Target, phosphonoacetate hydrolase from Geobacter argillaceus (possibly just one domain): MQGHGPVNSFGSREAASLRREMWFTEDTLKAQGAVLKNSGGIMAKGYLANKEHMSAIQMLGKGLAKRAGFRCEWCGGSDDLRPWDYRPDQEPEEAGLALLCSGCRELADGRQGDAHQLRGIRDALWSDIPAVAEGAARVLARSREPWAREAIDESFIDDTVKAELLKGL

Starting minibinder, 83 residues: SKERLLKSPNKVIKKFGEKKAKENPEFRKVLEEKYNGKPDNLEDLYNRVLEFFKELEKKGILTDDQEYFFSKSLKFIKKIIGQ

Structure prediction before any mutation:
Amino acid sequence: MQGHGPVNSFGSREAASLRREMWFTEDTLKAQGAVLKNSGGIMAKGYLANKEHMSAIQMLGKGLAKRAGFRCEWCGGSDDLRPWDYRPDQEPEEAGLALLCSGCRELADGRQGDAHQLRGIRDALWSDIPAVAEGAARVLARSREPWAREAIDESFIDDTVKAELLKGL
Amino acid sequence: SKERLLKSPNKVIKKFGEKKAKENPEFRKVLEEKYNGKPDNLEDLYNRVLEFFKELEKKGILTDDQEYFFSKSLKFIKKIIGQ
């Protein structure tokens, strides 16, 4: 369980030298990856790939927190802010990450939100960041809120994504 | 994204304006006269949306939802211009 606090929620600024140490061993990690591939262990390959993915997200943490103004990019709250990965199957980049509070990460995980909580993420639809706008739209499209579908349609979210989200309605 | 906004130049105005034009023929005329066609660039798009918003304000018929819509649209376009 990670603590809360926007500065410390995703690898924190006080860990900058720790990040450099991790980055400094990148050649070692690449060599370890090659050795593990030759051994044929799927578990070992998945472990190194996941570690590299999480390390890449950690390296993006400063830029992400600055972009977010140290607030949840969906609701504006500040409780237990952590990066949320909208595109886990792709190389991490800031456009595929959103800084989210614990409550919004639960929404992202599929928990049904109440009307108040869902109204609180409406503004995220107007972000130019896909993890923020499209991520919030996916939560709202699953909801039963009567205003959600029109709000998604009125936003500037990519038309292909809108079509996907709204066709089952 | 800058290119997508220009390819669909009146998305903001079209979406809102079509609803309003059905409810008020006077705004249909404004929509057709001022916001028909493709903007030359993003600044032109911003100005067209802003002028449309100002005309609706002047006529005193904006609801809170319409004001929200225009405010968010203008902020979004302006952010894209600054990129």
């Amino acid at each position: 369980m990670q603590g809360h606090g926007p500065v410390n929620s995703f690898g924190s600024r006080e860990a900058a030298s720790l990040r450099r140490e991790m980055w400094f061993t990148e050649d070692t990690l690449k060599a370890q990856g090659a050795v593990l591939k030759n051994s044929g262990g799927i578990m070992a390959k998945g472990y190194l790939a996941n570690k590299e993915h999480m390390s890449a997200i950690q390296m993006l943490g400063k830029g992400l927190a600055k972009r977010a103004g140290f607030r949840c990019e969906w609701c504006g709250g500040s409780d237990d802010l952590r990066p949320w990965d909208y595109r886990p199957d792709q190389e991490p980049e800031e456009a595929g990450l959103a800084l989210l509070c614990s409550g919004c990460r639960e929404l992202a995980d599929g928990r049904q939100g109440d009307a108040h909580q869902l109204r609180g993420i409406r503004d995220a639809l107007w972000s130019d960041i896909p993890a923020v706008a499209e991520g919030a739209a996916r939560v709202l499209a699953r909801s039963r809120e009567p205003w959600a579908r029109e709000a998604i349609d009125e936003s500037f979210i990519d038309d292909t994504v809108k079509a996907e989200l709204l066709k089952g309605l | 994204s800058k290119e997508r906004l220009l390819k669909s130049p009146n998305k903001v105005i079209k979406k809102f304006g079509e609803k309003k034009a059905k409810e008020n023929p006077e705004f249909r005329k404004v929509l057709e006269e001022k916001y028909n066609g493709k903007p030359d660039n993003l600044e032109d798009l911003y100005n067209r949306v802003l002028e449309f918003f100002k005309e609706l304000e002047k006529k005193g018929i904006l609801t809170d939802d319409q004001e929200y819509f225009f405010s968010k649209s203008l902020k979004f376009i302006k952010k894209i211009i600054g990129q």

The target site combines two aromatics, Trp126 and Phe156, with Arg122, Lys162 and many acidic residues. Binder helix 1 runs past target Asp153, Glu154, Phe156 and Asp159, while helix 4 stretches from Arg122 and Asp123 across the aromatics to Asp128. All structures and binding effects here are model predictions, so experiments might show otherwise.

Mutations are always in the binder. Each mutant is built on and compared with the reference, the best design so far.

### Mutant 1: positions 12 and 68

With Val12 to Ile and Tyr68 to Ser, the mutant is predicted to bind far less strongly. Ile12 still touches target Phe156, as valine does. Tyr68 lies against target Arg122 and hydrogen-bonds to Asp123, whereas the short serine holds neither. That loss is the likelier cause, though the mutations aren't separated.

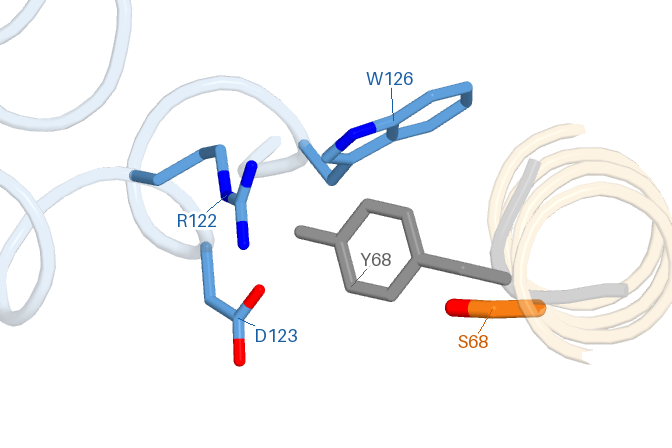
Tyr68 to Ser near target Arg122, Asp123 and Trp126, with the old side chain gray, the new one orange and target residues blue. Here and below, any dashes link polar atoms that lie close in one sampled model; the text goes by what most predictions agree on, which may be fewer bonds.

### Mutant 2: positions 15, 68 and 73

Lys15 to His, Tyr68 to Ala and Ser73 to Trp give a much worse predicted binder than the reference. The model can't place it reliably, so the new contacts are unknown. Plausibly, mostly neutral histidine gives up Lys15's salt bridge to target Asp153, alanine lacks Tyr68's reach, and tryptophan crowds Phe156.

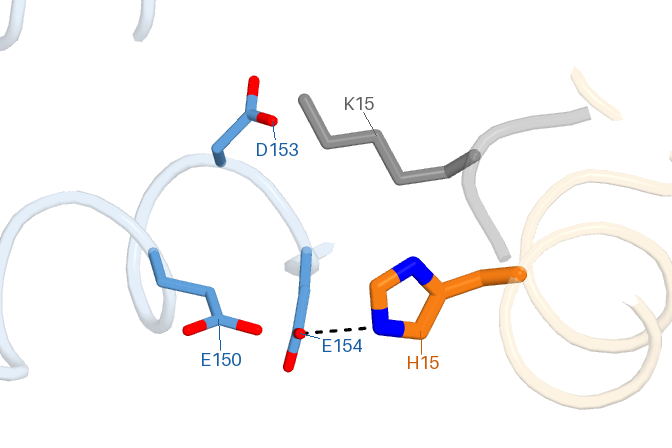
Lys15 to His near target Glu150, Asp153 and Glu154.

### Mutant 3: positions 65, 68 and 76

Asp65 to Phe, Tyr68 to Phe and Phe76 to Met leave the binder far weaker in the prediction. Again, no trustworthy arrangement emerges. Asp65 only grazes target Arg122, so I'd look first at the others: Phe68 lacks the hydroxyl for Asp123, and Met76 removes a ring lying against Ser127, Asp128 and Phe156.

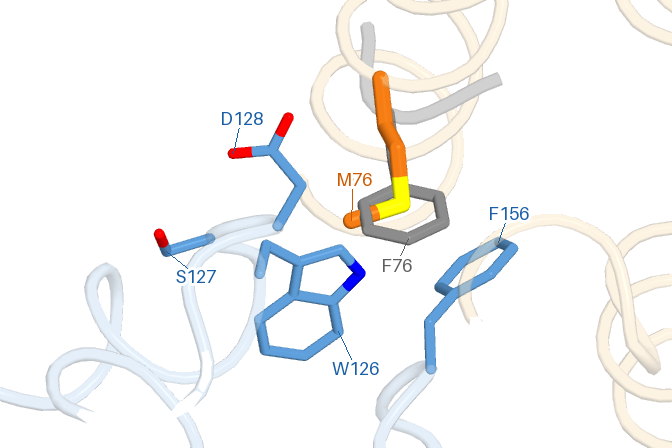
Phe76 to Met near target Trp126, Ser127, Asp128 and Phe156.

### Mutant 4: position 73

The Ser73 to Val mutant is predicted to bind more strongly, and becomes the reference. Serine touches only target Phe156, while valine also reaches Trp126, suggesting that a small hydrophobic group fits between the rings. Binder Pro9 also meets Phe156 and Lys19 pairs with target Glu154, while Arg4 and Leu5 let go of Phe156.

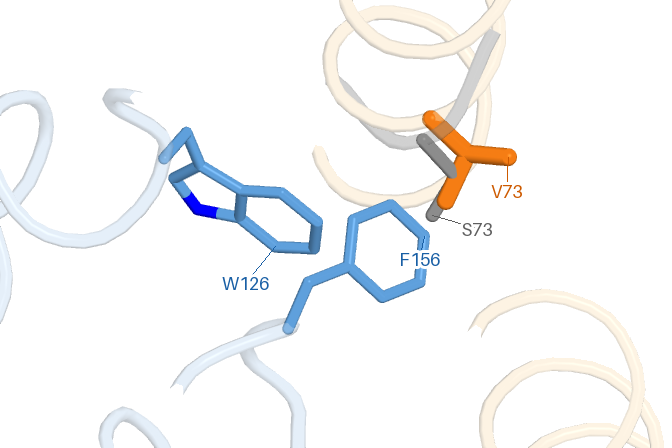
Ser73 to Val beside target Trp126 and Phe156.

### Mutant 5: position 9

Pro9 to Glu makes a worse predicted binder than the reference. Proline's nonpolar ring rests on target Phe156, but glutamate finds no lasting partner, and binder Lys19 loses its salt bridge to Glu154. A carboxylate seems poorly suited to an aromatic patch with acidic neighbours.

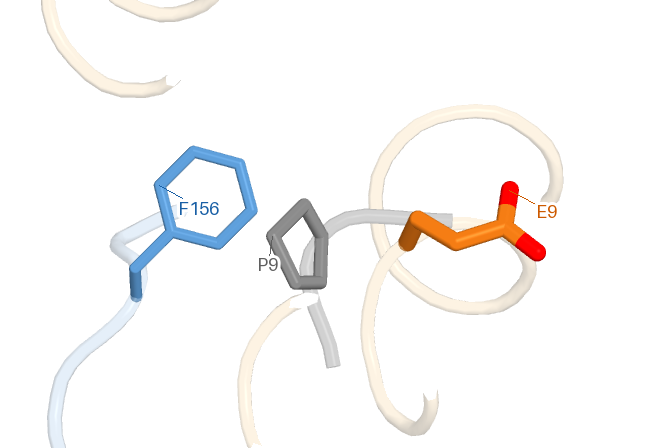
Pro9 to Glu beside target Phe156.

### Mutant 6: positions 12, 16 and 73

Val12 to Thr, Phe16 to Tyr and Val73 back to Ser leave the binder stronger in the model, and this is the new reference. Threonine, shaped like valine but with a hydroxyl, keeps target Phe156, touches Glu154 and hydrogen-bonds to Lys162. Tyr16 stays against Glu154, while Ser73 gives up Trp126.

Binder Ile13, Phe76 and Ile80 also pick up target Phe156, Ser127 and Asp128, respectively. No mutation can take the credit alone, but the predicted gain doesn't require Val73.

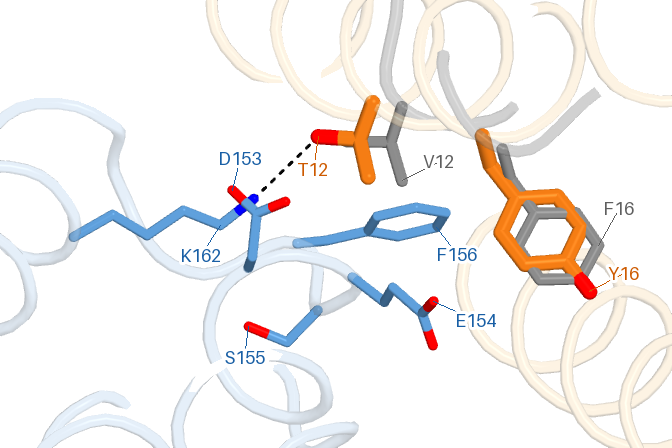
Val12 to Thr and Phe16 to Tyr near target Glu154, Phe156 and Lys162.

### Mutant 7: position 13

The Ile13 to Met mutant is expected to bind about as strongly, so the reference stands. Both hydrophobic side chains touch target Phe156. Binder Ser8 gains hydrogen bonds to Asp159 and the backbone of Phe156 and Ile157, while Lys11 loses Asp159 and Ile80 loses Asp128. These changes may roughly cancel.

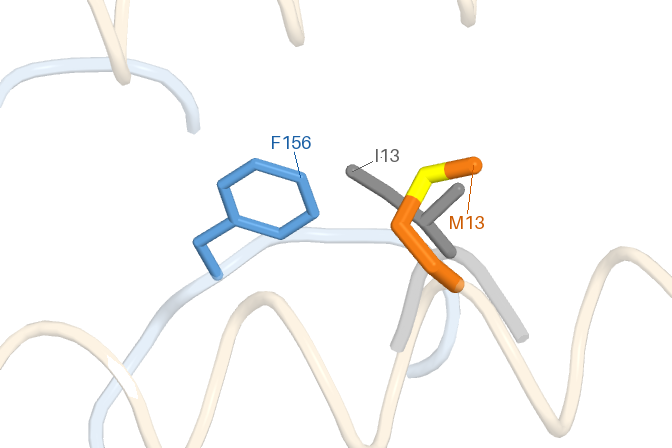
Ile13 to Met beside target Phe156.

### Mutant 8: position 48

Arg48 to Met, in helix 3, gives a worse predicted binder. Neither residue makes steady contact with the target, yet the binder shifts. Its Ile77 gains Phe156, but Pro9 leaves that ring, Lys11 loses Asp159 and Thr12 loses Glu154. The contacts don't explain why this distant mutation moves things.

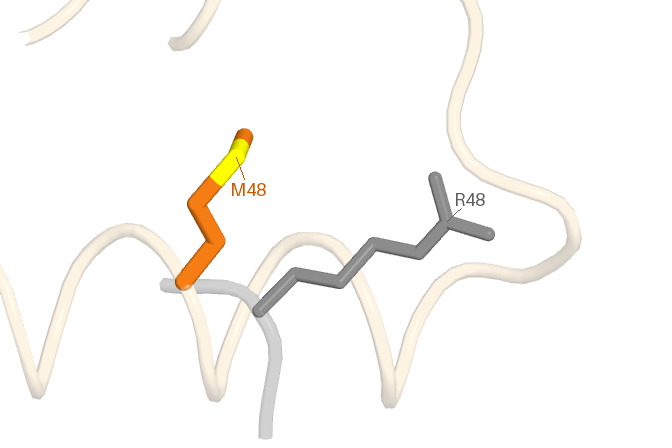
Arg48 to Met, with the old binder laid onto the new pose and no target residue close enough to draw.

### Mutant 9: positions 11, 76 and 80

Lys11 to Arg, Phe76 to Met and Ile80 to Val leave the binder weaker by prediction. Arg11 preserves the salt bridge to target Asp159. Met76 keeps Asp128 and Phe156 but trades Ser127 for Trp126, and the shorter Val80 only brushes Asp128. Poorer packing along helix 4 is my guess, although binder Ile77 gains Phe156.

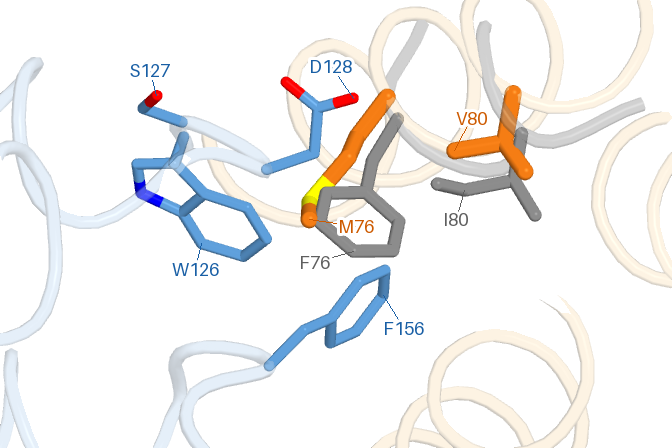
Phe76 to Met and Ile80 to Val near target Trp126, Ser127, Asp128 and Phe156.

### Mutant 10: positions 8, 13 and 79

With Ser8 to Met, Ile13 to Leu and Lys79 to Asp, the mutant is predicted to bind less strongly. Met8 makes fuller contact with target Phe156 than serine does, and Leu13 stays on that ring. However, Asp79 forfeits lysine's salt bridge to Asp128, and binder Thr12 loses its hydrogen bond to Lys162. The charge reversal is the main suspect.

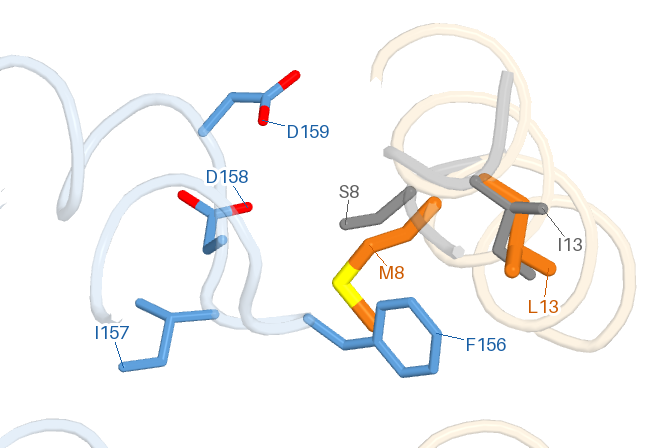
Ser8 to Met and Ile13 to Leu near target Phe156, Ile157, Asp158 and Asp159.

### Mutant 11: positions 12, 80 and 83

Thr12 to Leu, Ile80 to Lys and Gln83 to Arg make a far worse predicted binder. Leu12 touches target Glu154, Ser155 and Phe156 but can't hydrogen-bond to Lys162. Lys80 hardly reaches Asp128, where isoleucine sits snugly, and Arg83 loses glutamine's hydrogen bond to it. Placing positive charges near an aspartate doesn't guarantee salt bridges.

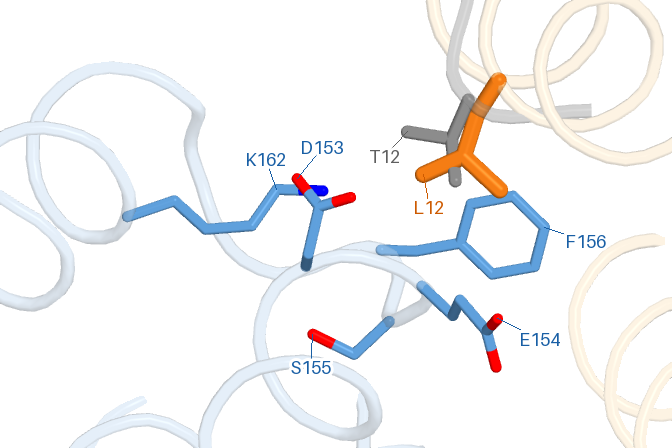
Thr12 to Leu near target Glu154, Ser155, Phe156 and Lys162.

### Mutant 12: positions 4, 69 and 77

Arg4 to Glu, Phe69 to Val and Ile77 to Arg leave the binder much weaker in the model, with no dependable placement. In the reference, Arg4 pairs with target Asp158, Phe69 lies against Trp126 and Glu154, and Ile77 skims Phe156. Valine may be too small to replace the ring, and arginine may disturb nearby hydrophobic packing.

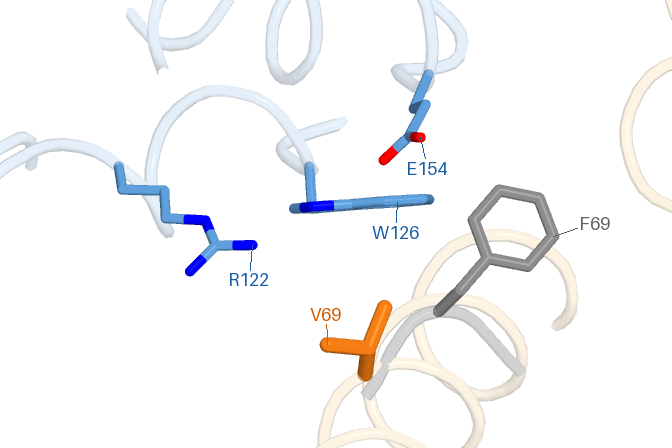
Phe69 to Val, laid onto the earlier design's pose, near target Arg122, Trp126 and Glu154.

### Mutant 13: position 52

The Phe52 to Leu mutant is expected to bind about as strongly, and isn't kept. Neither side chain at this helix 3 position engages the target, and the swap preserves hydrophobic character, which may be why it is tolerated.

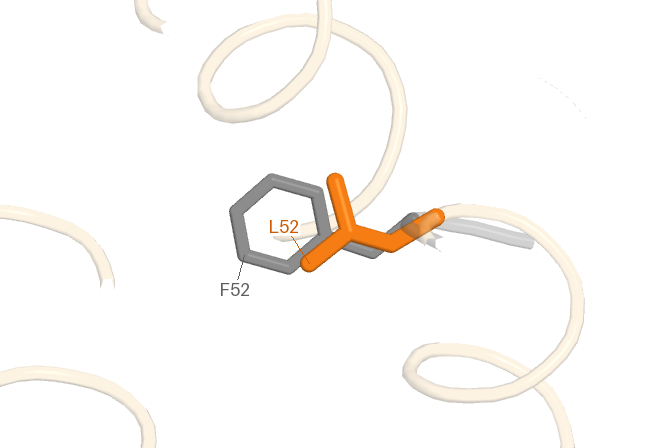
Phe52 to Leu, with no target residue close enough to draw.

### Mutant 14: positions 4 and 9

Arg4 to Glu with Pro9 to Leu gives a better predicted binder, which becomes the reference. Leu9 keeps the contact with target Phe156, and may cover the ring better or suit the helix better than proline. Glu4 loses the salt bridge to Asp158, and binder Thr12 lets go of Glu154 and Lys162, so those contacts look dispensable here. This also suggests that mutant 12 suffers mainly from its other mutations.

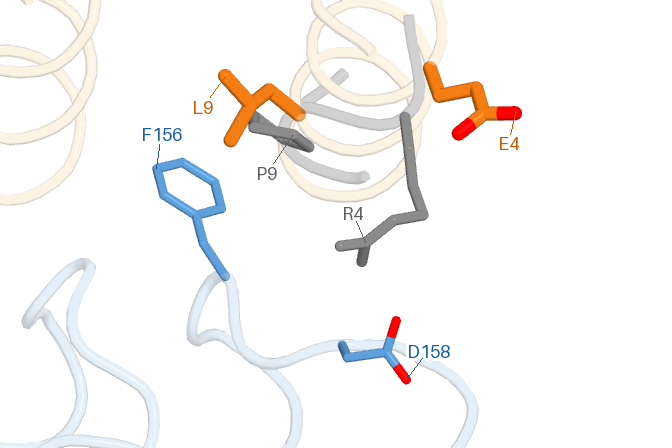
Pro9 to Leu and Arg4 to Glu near target Phe156 and Asp158.

### Mutant 15: positions 15 and 69

Lys15 to Glu and Phe69 to Gln leave the binder far weaker by prediction, and its position on the target is uncertain. Glu15 would put a negative charge where lysine pairs with target Asp153, and polar glutamine would replace the ring against Trp126 and Glu154. Either could be responsible.

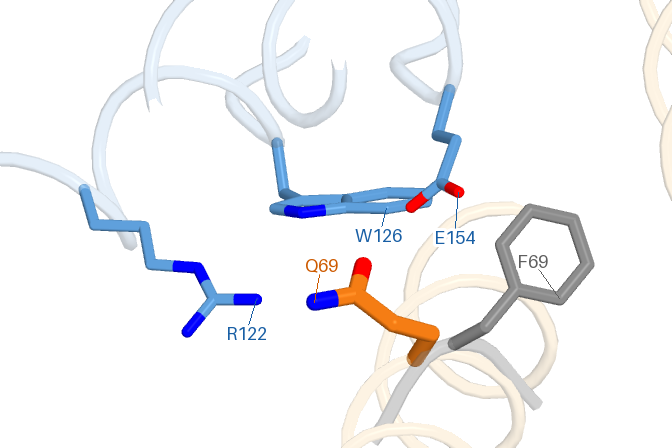
Phe69 to Gln, laid onto the earlier design's pose, near target Arg122, Trp126 and Glu154.

### Mutant 16: positions 68, 79 and 83

With Tyr68 to Leu, Lys79 to Glu and Gln83 to Val, the mutant is predicted to bind much less strongly. Leu68 loses tyrosine's hold on target Arg122, Asp123 and Trp126. Glu79 faces Asp128 with a like charge, and Val83 can't replace glutamine's hydrogen bond there. Helix 4 thus seems to loosen at both ends, and other contacts rearrange, including loss of binder Lys11's salt bridge to Asp159.

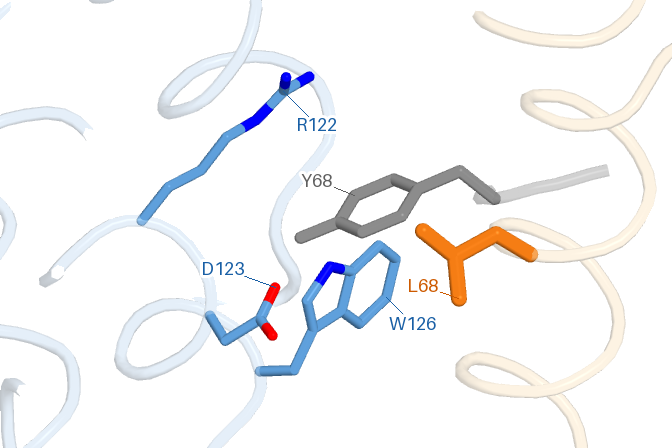
Tyr68 to Leu near target Arg122, Asp123 and Trp126.

### Mutant 17: positions 12 and 31

Thr12 to Val with Leu31 to Ile makes about as good a predicted binder as the reference, which stays. Valine touches target Phe156 just as threonine does, and position 31, in helix 2, remains off the interface. Binder Ile80 loses Asp128 with no clear cost. Thr12's hydroxyl appears unnecessary in this background.

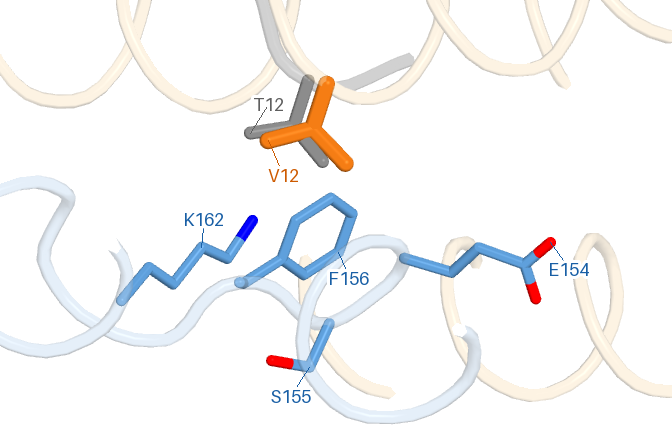
Thr12 to Val near target Glu154, Ser155, Phe156 and Lys162.

### What this target wants

The best design is mutant 14, carrying Arg4 to Glu, Pro9 to Leu, Val12 to Thr and Phe16 to Tyr. It is predicted to bind far better than the start, with a confidently modelled interface.

Final sequence: SKEELLKSLNKTIKKYGEKKAKENPEFRKVLEEKYNGKPDNLEDLYNRVLEFFKELEKKGILTDDQEYFFSKSLKFIKKIIGQ

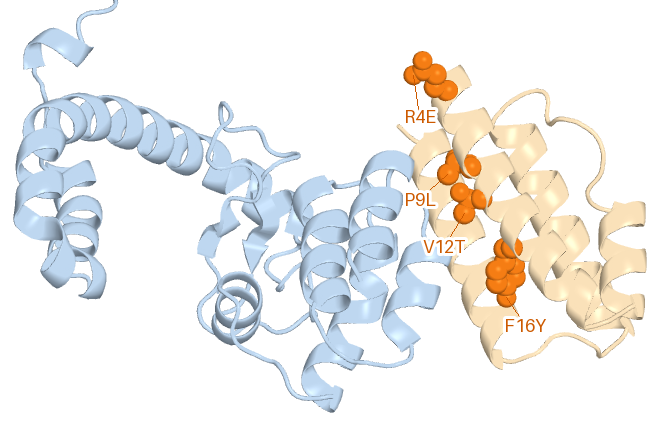
The whole final complex, with the target pale blue, the binder pale orange and side chains that differ from the start as orange spheres.

The predictions favor surrounding target Phe156 with largely nonpolar side chains: leucine at binder position 9, threonine or valine at 12, isoleucine or methionine at 13, and phenylalanine at 76, with a small serine or valine at 73. They also favor keeping binder Tyr68 against Arg122, Asp123 and Trp126, Phe69 against Trp126 and Glu154, and an aromatic at 16 beside Glu154. Every mutant replacing Tyr68 or Phe69 fares far worse in the model, though always alongside other mutations.

Around that core, the favored design matches target acids with binder lysines: Lys11 with Asp159, Lys15 with Asp153, Lys19 with Glu150 and Glu154, Lys72 with Asp123, and Lys79 with Asp128, which Ile80 and Gln83 also contact. The predictions argue against glutamate at 9 and, from combined mutations only, against acids at 15 or 79, replacing the helix 4 aromatics, and forcing extra positive charges into 77, 80 or 83.